A glutamate on one of the target's helices sat at the center of the site, within reach of two of the binder's loops. The target was an archease domain-containing protein from Saccharopolyspora rectivirgula, and the binder a nanobody of 118 residues. All structures and effects on binding were computed, and none was tested by experiment.

Target sequence: MSEGFRLLPHTADVRFEAWGPTREACLAQAVRAFTATFAEVSGAHPDQRRSVVLDAEQDEQLLLAALDELVFLLDTEDAVPVDVSAERTDGGALLQLWTTSVRVLRSTGAAPKAVSLHGLQFSRENDEWRCSVTLDV

Starting nanobody: QVQLQESGGGLVQAGGSLRLSCAASAAIFKNYAMGWYRQAPGKERAAAAAAAPDGSTIAADSVKGRFTISRDNAKNTVYLQMNSLKPEDTAVYYCAAIRPGPATLAYWGQGTQVTVSS

Structure prediction before any mutation:
């Protein structure tokens, strides 16, 4: 056979780790890492600020919800965070997300379609907060 | 810079009516349950009424029959019609967009004051 085609499985994933001295600092770094996996953020100007309250009983639920919201904003509005702050609340965390259009950023990788539950971790170890995240691209 | 924009609050005499409005982005309105919460002086914020994207609604017992929530999908706006107002309805009313998931995720408006005089 001198011609044909084959389908290849789509298995590429992107992973990151983030850390900080508080849960909220680590969560903020995870938000920064999200955009950094596929776009250059240096010098970007935000065009919108969004305030979101996360309430959860477990820390991994807060992380997953924050990152799922970033995927949602990218999918529905072409919006990505270029700056973030996070603060503790009684029920979880308050995020401020400064977003811009992904279309004005230089692409450096494949945009994520989902957050994987496989290997998702968010915990305090030795006076430091750490998370591990896998993104399906 | 505001994802949710409330309007319609004010001062009204007992027995009167007010209609609150809350506009949201199309993405939020389409995918989130929209609701009204209120916080009276010295009290915790409490749900008053909510409408899911599928059109189902709920209301707190304290306002059932007096408050009606509705959605205008063309304007991405939710309304709270408040009838037979009582002084105990005096509160700051907040529009909220809520999505359950791994955590409860909420966007909140700035609030609008409703004051019911006797």
């Amino acid at each position: 056979m001198s011609e044909g085609f084959r389908l290849l499985p789509h298995t590429a994933d992107v992973r990151f780790e983030a850390w900080g001295p508080t849960r909220e600092a680590c969560l903020a770094q995870a938000v920064r890492a999200f955009t950094a996996t596929f776009a250059e953020v240096s010098g970007a100007h935000p065009d919108q600020r969004r305030s979101v309250v996360l309430d959860a009983e477990q820390d991994e639920q807060l992380l997953l919800a924050a990152l799922d919201e970033l995927v949602f904003l990218l999918d529905t509005e072409d919006a990505v965070p270029v700056d973030v702050s996070a603060e503790r609340t009684d029920g979880g965390a308050l995020l401020q997300l400064w977003t811009t259009s992904v279309r004005v950023l230089r692409s450096t990788g494949a945009a994520p379609k989902a957050v994987s539950l496989h290997g998702l971790q968010f915990s305090r170890e030795n006076d430091e907060w750490r998370c591990s995240v896998t993104l399906d691209v | 810079q505001v994802q949710l924009q409330e309007s319609g609050g004010g001062l009204v005499q007992a027995g009167g009516s007010l209609r609150l409005s809350c506009a949201a982005s199309a993405a939020i309105f389409k995918n989130y349950a929209m609701g009204w919460y209120r916080q009276a002086p010295g009290k915790e914020r409490a749900a008053a009424a909510a409408a899911a994207p599928d059109g189902s609604t709920i209301a707190a017992d304290s306002v059932k029959g007096r408050f009606t929530i509705s959605r205008d999908n063309a304007k991405n706006t939710v309304y709270l019609q408040m009838n037979s107002l009582k002084p105990e309805d005096t509160a700051v009313y907040y529009c909220a967009a809520i999505r359950p998931g791994p955590a409860t995720l909420a966007y909140w408006g700035q609030g609008t004051q409703v004051t019911v005089s006797s």

Numbering is sequential along each chain and follows no antibody scheme. That glutamate, Glu69, met the binder's Tyr32 in CDR1 and Arg99, Leu105 and Tyr107 in CDR3. Beside the helix, binder Thr104 and Ala106 made backbone hydrogen bonds with Asp55 and Val53 of a target strand, against which framework residues Gln3 and Trp108 also rested.

## Variant 1: L105R

Leu105 in CDR3 lay against target Val52, Leu54 and Glu69. In the prediction, L105R likely favored complex formation, and it was carried forward. The arginine touched Leu54 and Ala65 and formed salt bridges with Asp68 and Glu69, while binder Arg99 lost its bridge to Glu69. A long aliphatic stem with a positive tip plausibly suited this seam between hydrophobic strand residues and an acidic helix.

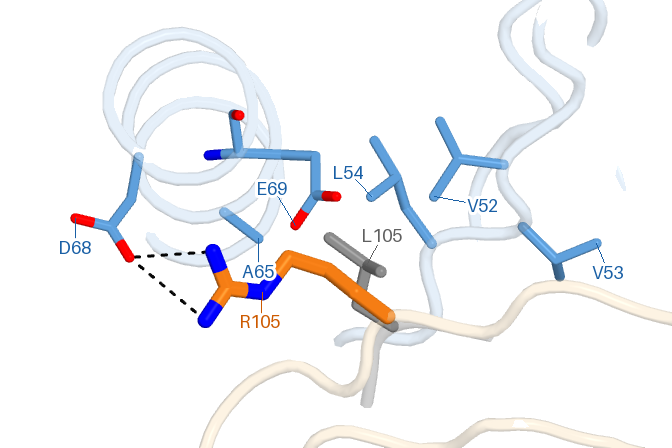
L105R, with the old side chain in gray, the new one in orange, and target residues including Leu54, Asp68 and Glu69 in blue. Only one of the repeated predictions is pictured each time, with dashes for its possible hydrogen bonds; the description keeps to bonds found in a majority of the models.

## Variant 2: R99G

Arg99 in CDR3 now paired with target Asp68. R99G probably impaired binding, as modeled, so the arginine stayed. Glycine made no lasting contact, and binder Arg105 also lost its bridge to Asp68. Leaving that acid without its positive partners may explain the setback.

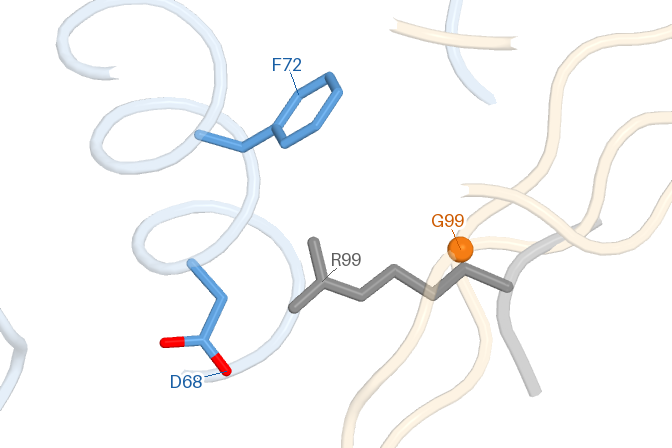
R99G beside target Asp68 and Phe72.

## Variant 3: D54N+S56A+P100E+T104R

Binder Asp54 and Ser56 in CDR2 and Pro100 in CDR3 had no stable contacts, while Thr104 bonded to the backbone of target Asp55. Seemingly, this variant's predicted affinity was about the same as that of the best design so far, and it was set aside. Arg104 preserved the backbone bond and the other three remained unengaged, which probably explains why so little changed.

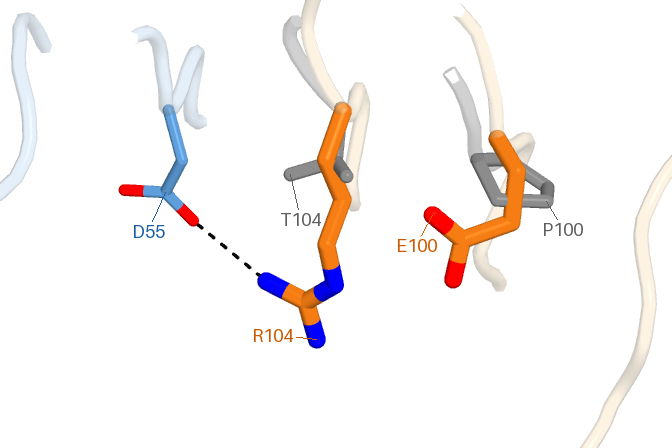
T104R and P100E, shown with target Asp55.

## Variant 4: N31F

Asn31 in CDR1 rested on target Phe72. The N31F variant was predicted to bind far less strongly and was dropped. It could not be placed reliably on the target. Two aromatic rings often pack well together, and no contacts were available to explain this result.

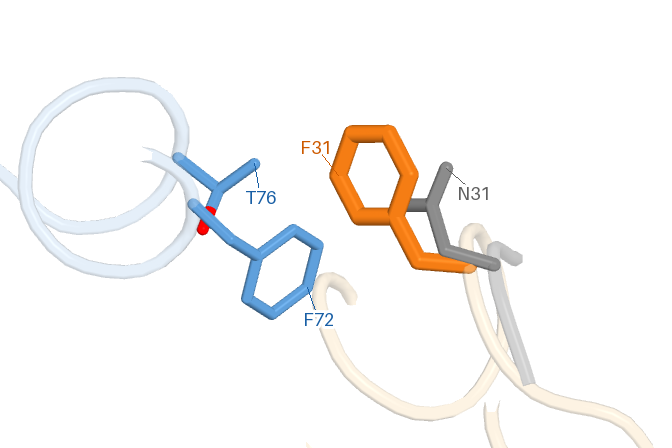
N31F overlaid on the earlier design's pose, near target Phe72 and Thr76.

## Variant 5: R105W

Binder Arg105 bridged target Asp68 and Glu69 and touched Leu54 and Ala65. R105W likely disfavored complex formation by a large computed margin, so arginine was retained. No dependable binding arrangement emerged. Tryptophan carries no charge for the two acids, and its rigid rings may have fitted poorly between strand and helix.

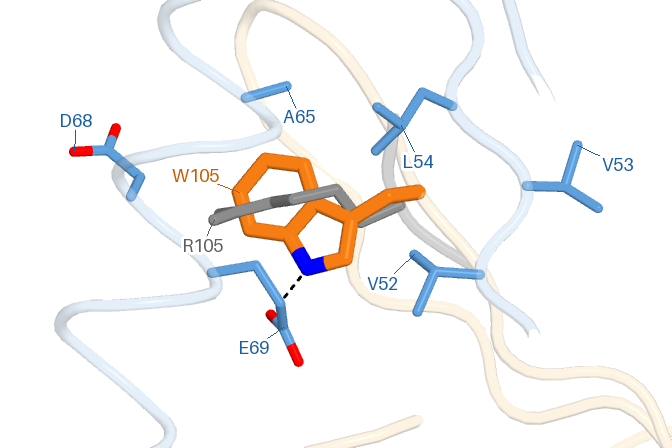
R105W among target Leu54, Ala65, Asp68 and Glu69.

## Variant 6: Y107N

Tyr107 in CDR3 covered target Ser51 and Val52 and hydrogen-bonded to Glu69. Y107N was expected to impair binding severely and was not kept. The modeled complex became uncertain. Asparagine was presumably too short to lie across the strand and reach the helix as the tyrosine's ring and hydroxyl had done.

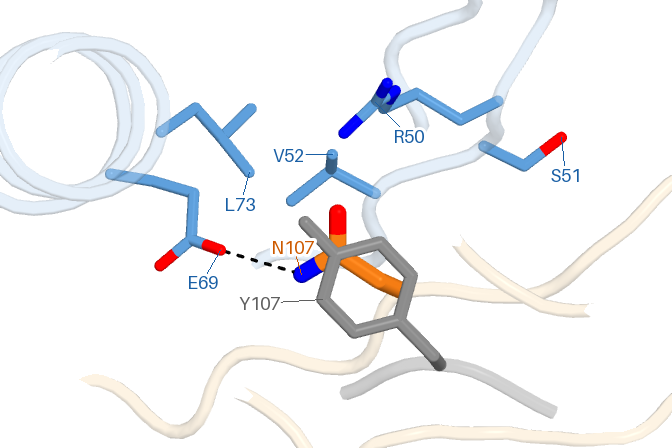
Y107N with target Ser51, Val52 and Glu69.

## Variant 7: A103G

Ala103 in CDR3 sat against target Ala56 and Gln61. The A103G variant's modeled affinity appeared higher, making it the best design so far. Glycine only grazed Asp55, Ala56, Gln61 and Ala65. Binder Arg105, however, gained contact with Val52 and a hydrogen bond to the Ala65 backbone, while giving up its packing against Asp68. Removing the methyl group may have given the loop the room or flexibility to seat that arginine better.

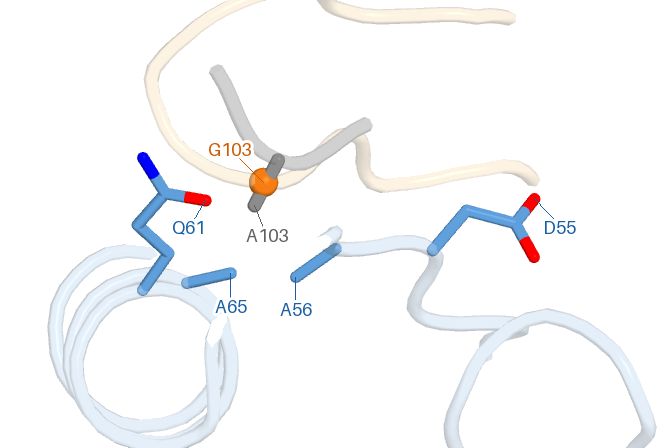
A103G near target Asp55, Ala56, Gln61 and Ala65.

## Variant 8: T104R

Binder Thr104 held target Asp55 backbone to backbone. T104R probably made little difference to predicted binding, and threonine stayed. The arginine kept the hydrogen bond and added a salt bridge to Asp55. Such a bridge may gain little where water competes for both charges and a flexible side chain must be held still.

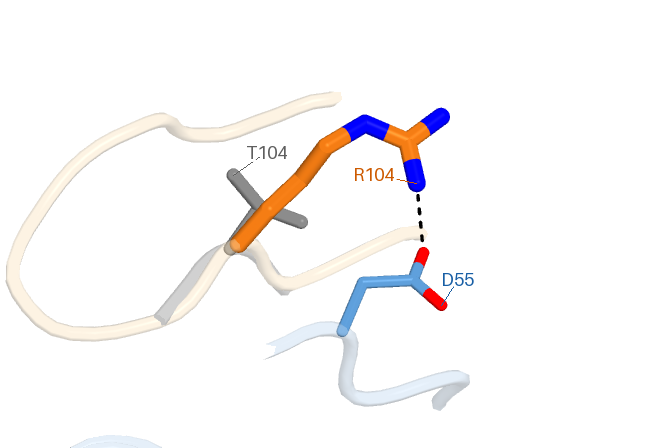
T104R opposite target Asp55.

## Variant 9: G103K

Binder Gly103 brushed target Asp55, Ala56, Gln61 and Ala65. By the calculation, the G103K variant probably bound much less strongly, and it was discarded. No credible complex was obtained. Since even alanine had fared worse than glycine, lysine plausibly crowded the loop's close approach to the target.

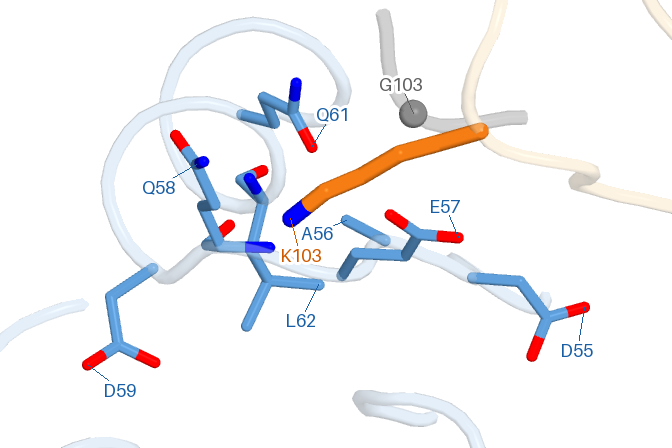
G103K superimposed on the earlier design's pose, with the target stretch from Asp55 to Asp59, Gln61 and Leu62.

## Variant 10: R99L

In the best design so far, Arg99 bridged target Asp68 and Glu69 and leaned on Phe72. R99L was predicted to disfavor complex formation heavily and was rejected. The binder found no well-defined position. Leucine could in principle pack against a phenyl ring but cannot pair with acids, suggesting, as R99G had, that charge and reach mattered here.

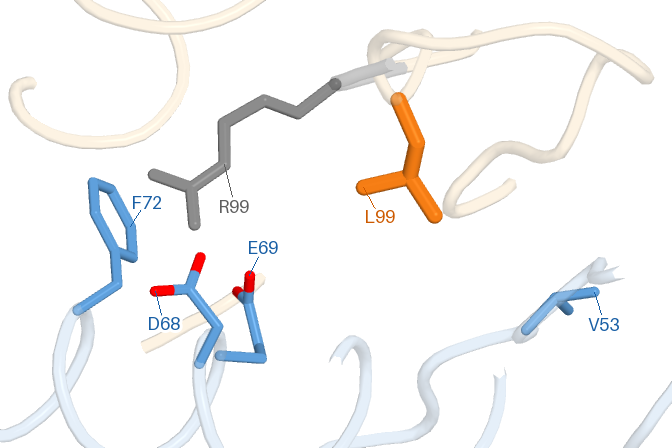
R99L laid onto the earlier design's pose, facing target Asp68, Glu69 and Phe72.

## Variant 11: P102R+G103Y+R105L+Y107Q

In CDR3, Pro102 touched target Leu64, Gly103 skimmed the surface near Ala56, and Arg105 and Tyr107 each spanned strand and helix. Together the mutations probably impaired modeled binding greatly, and none was adopted. The binding mode was unresolved. A lost charge, a lost ring and added bulk could all have contributed, in shares that could not be separated.

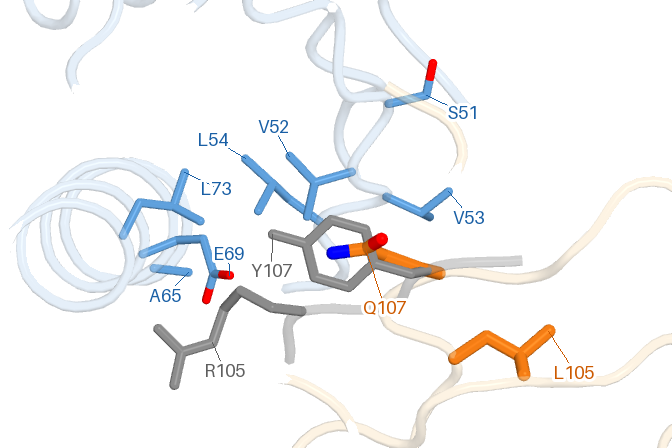
R105L and Y107Q on the earlier design's pose, with target Val52, Leu54 and Glu69.

## Variant 12: P102I

Binder Pro102 lay on Leu64 of the target helix. The P102I variant's computed affinity seemed far lower than that of the best design so far, so proline remained. No trustworthy placement resulted. Isoleucine is also hydrophobic, so the proline's compact shape or its restraint of the loop backbone may have been what counted.

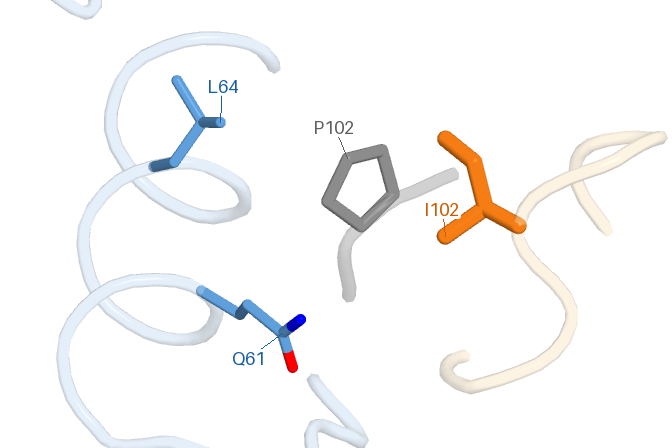
P102I overlaid on the earlier design's pose, beside target Gln61 and Leu64.

## Variant 13: S56D+I58D+G103A+T104R

Binder Ser56 and Ile58 in CDR2 had no persistent contacts, Gly103 touched the target lightly, and Thr104 bonded to its Asp55. This variant was predicted to bind far less strongly and was abandoned. Ala103 met target Gln61 and Ala65, and Arg104 added a salt bridge to Asp55. Restoring alanine reversed an earlier gain, and the new aspartates may have disturbed the nanobody or been repelled by the acidic site. The contacts alone did not explain so large a drop.

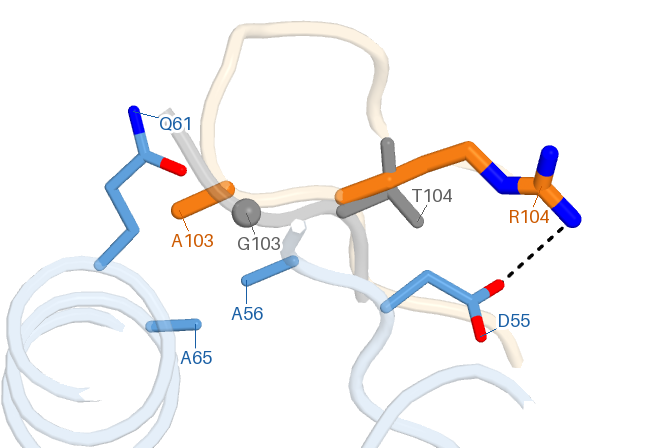
G103A and T104R with target Asp55, Ala56, Gln61 and Ala65.

## Variant 14: N31Y+Y32S+P100D+T104R

Binder Asn31 and Tyr32 both touched target Phe72, and Tyr32 hydrogen-bonded to Glu69. Pro100 had no regular partner, and Thr104 paired with the Asp55 backbone. In the model, the combination likely favored complex formation, and all four mutations entered the best design so far.

Tyr31 lay across target Phe72 and Thr76, Ser32 and Asp100 made no lasting contacts, and Arg104 kept the backbone bond. Binder Pro102 gained contact with Asp68 as Arg99 lost its bridge there. Tyrosine's broader coverage of the helix may have helped, but no single mutation could be credited. Given the N31F result, any such benefit might have depended on the hydroxyl or on other changes, such as space freed by Y32S.

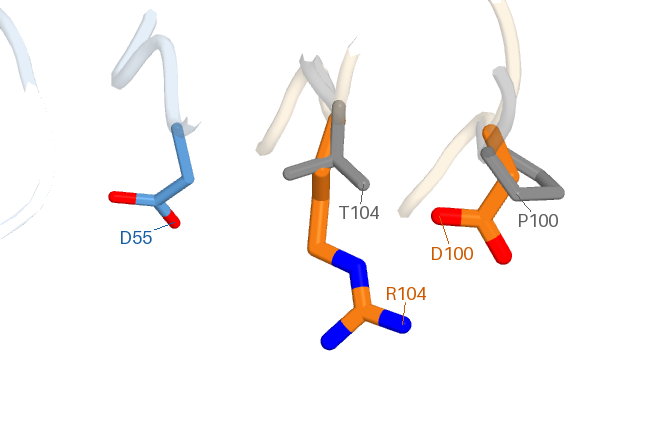
T104R and P100D, shown with target Asp55.

## Variant 15: Y31D

Tyr31 in CDR1 covered target Phe72 and Thr76. Y31D probably impaired binding in the prediction, and tyrosine was kept. Aspartate made only glancing contact with Phe72. A short, charged side chain was presumably a poor match for this aromatic patch.

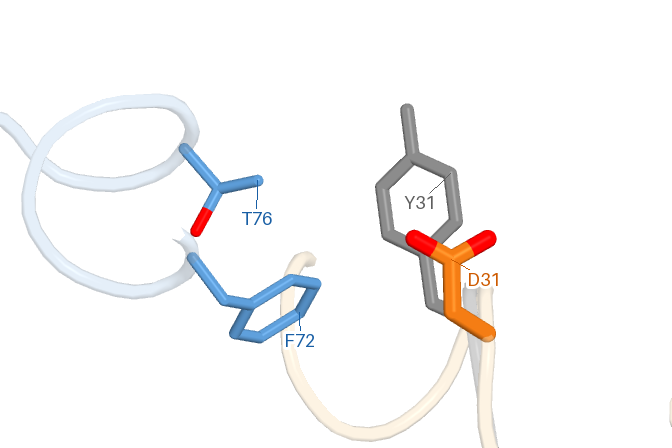
Y31D next to target Phe72 and Thr76.

## Variant 16: I28M+Y31D+R105H+Y107D

In CDR1, Ile28 grazed target Phe72 and Glu77, and Tyr31 rested on Phe72 and Thr76. In CDR3, Arg105 and Tyr107 both engaged Val52 and Glu69. Seemingly, this variant's predicted affinity was far lower, and the best design so far stood. No convincing complex formed in the model. Y31D had been unfavorable alone, and a mostly neutral histidine and a new acid near Glu69 likely added to the cost.

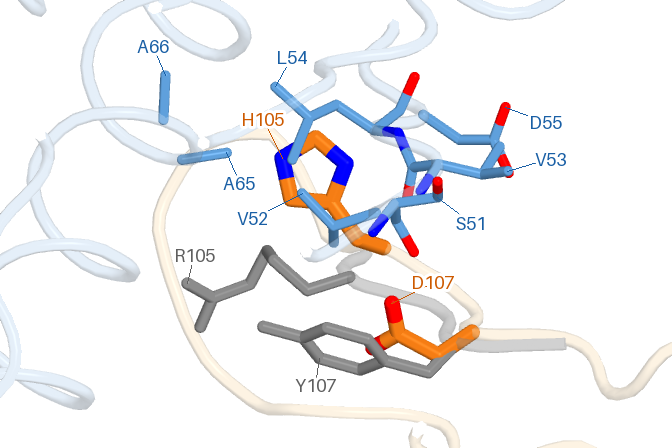
R105H and Y107D placed on the earlier design's pose, with target Ser51 through Asp55, Ala65 and Ala66.

## Variant 17: Y107Q

Binder Tyr107 still lay on target Ser51 and Val52 and hydrogen-bonded to Glu69. The Y107Q variant was expected to bind much less strongly and was not pursued. Glutamine scarcely reached those three residues. Binder Arg105 also lost its bond to Ala65 and its bridge to Asp68, and Pro102 parted from Asp68. The tyrosine therefore seemed to brace the surrounding loop as well as supplying contacts of its own.

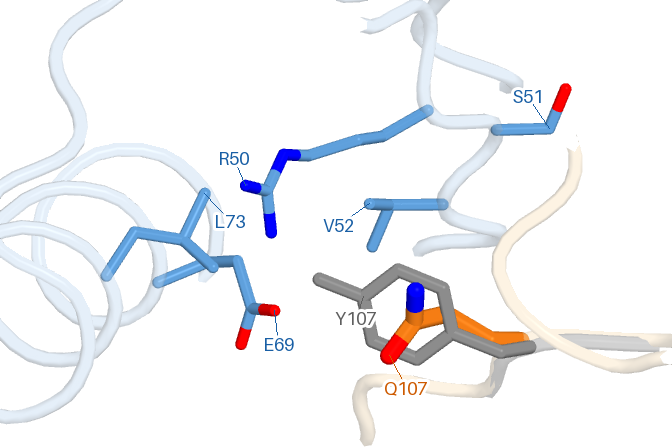
Y107Q among target Ser51, Val52, Glu69 and Leu73.

## Variant 18: R99M+G101H+R105Y+A106M

Binder Arg99 and Arg105 supplied the salt bridges to the target helix, Gly101 had no stable contact, and Ala106 bonded to the backbone of target Val53. These CDR3 mutations were predicted to disfavor complex formation strongly and were left out. The binder's position could not be established. Removing both positive charges was a plausible cause, consistent with the single mutations at those positions, though the effects of G101H and A106M remained unknown.

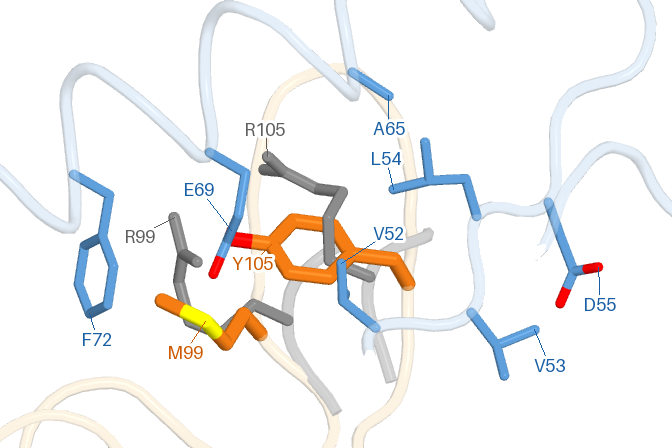
R105Y and R99M on the earlier design's pose, with target Leu54, Ala65, Glu69 and Phe72.

## The resulting design

The overall best was variant 14, which carried N31Y+Y32S+P100D+A103G+T104R+L105R relative to the start. It was predicted to bind far better than the starting nanobody, and its interface was modeled with confidence.

Final sequence: QVQLQESGGGLVQAGGSLRLSCAASAAIFKYSAMGWYRQAPGKERAAAAAAAPDGSTIAADSVKGRFTISRDNAKNTVYLQMNSLKPEDTAVYYCAAIRDGPGRRAYWGQGTQVTVSS

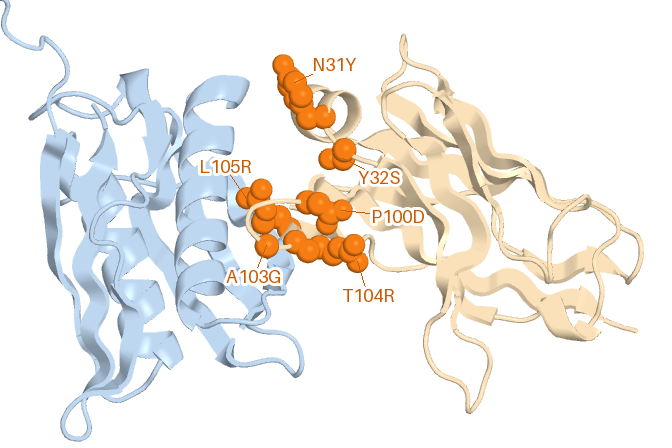
The whole final complex, with the target in pale blue, the binder in pale orange, and side chains that differ from the start as orange spheres.

## What the predictions favored

The predictions favored a CDR3 that paired its backbone with the target strand at binder positions 104 and 106 while offering positive charge to the acidic helix. Arg105 combined packing on target Val52 and Leu54 with salt bridges to Asp68 and Glu69. Arg99 added a second charge at Glu69, and Tyr107 linked that glutamate to the strand. Every replacement tried for these three binder residues lowered predicted binding.

Within the loop, the models preferred proline at 102 and glycine at 103, while 104 accepted threonine or arginine about equally. In CDR1, tyrosine at 31, introduced alongside Ser32, suited target Phe72 and Thr76 better than aspartate did, although phenylalanine had fared badly in an earlier background. The changes to avoid, by these predictions, were removing the charge at 99 or 105, trading the ring at 107 for a smaller polar group, replacing the proline at 102, and adding a side chain at 103.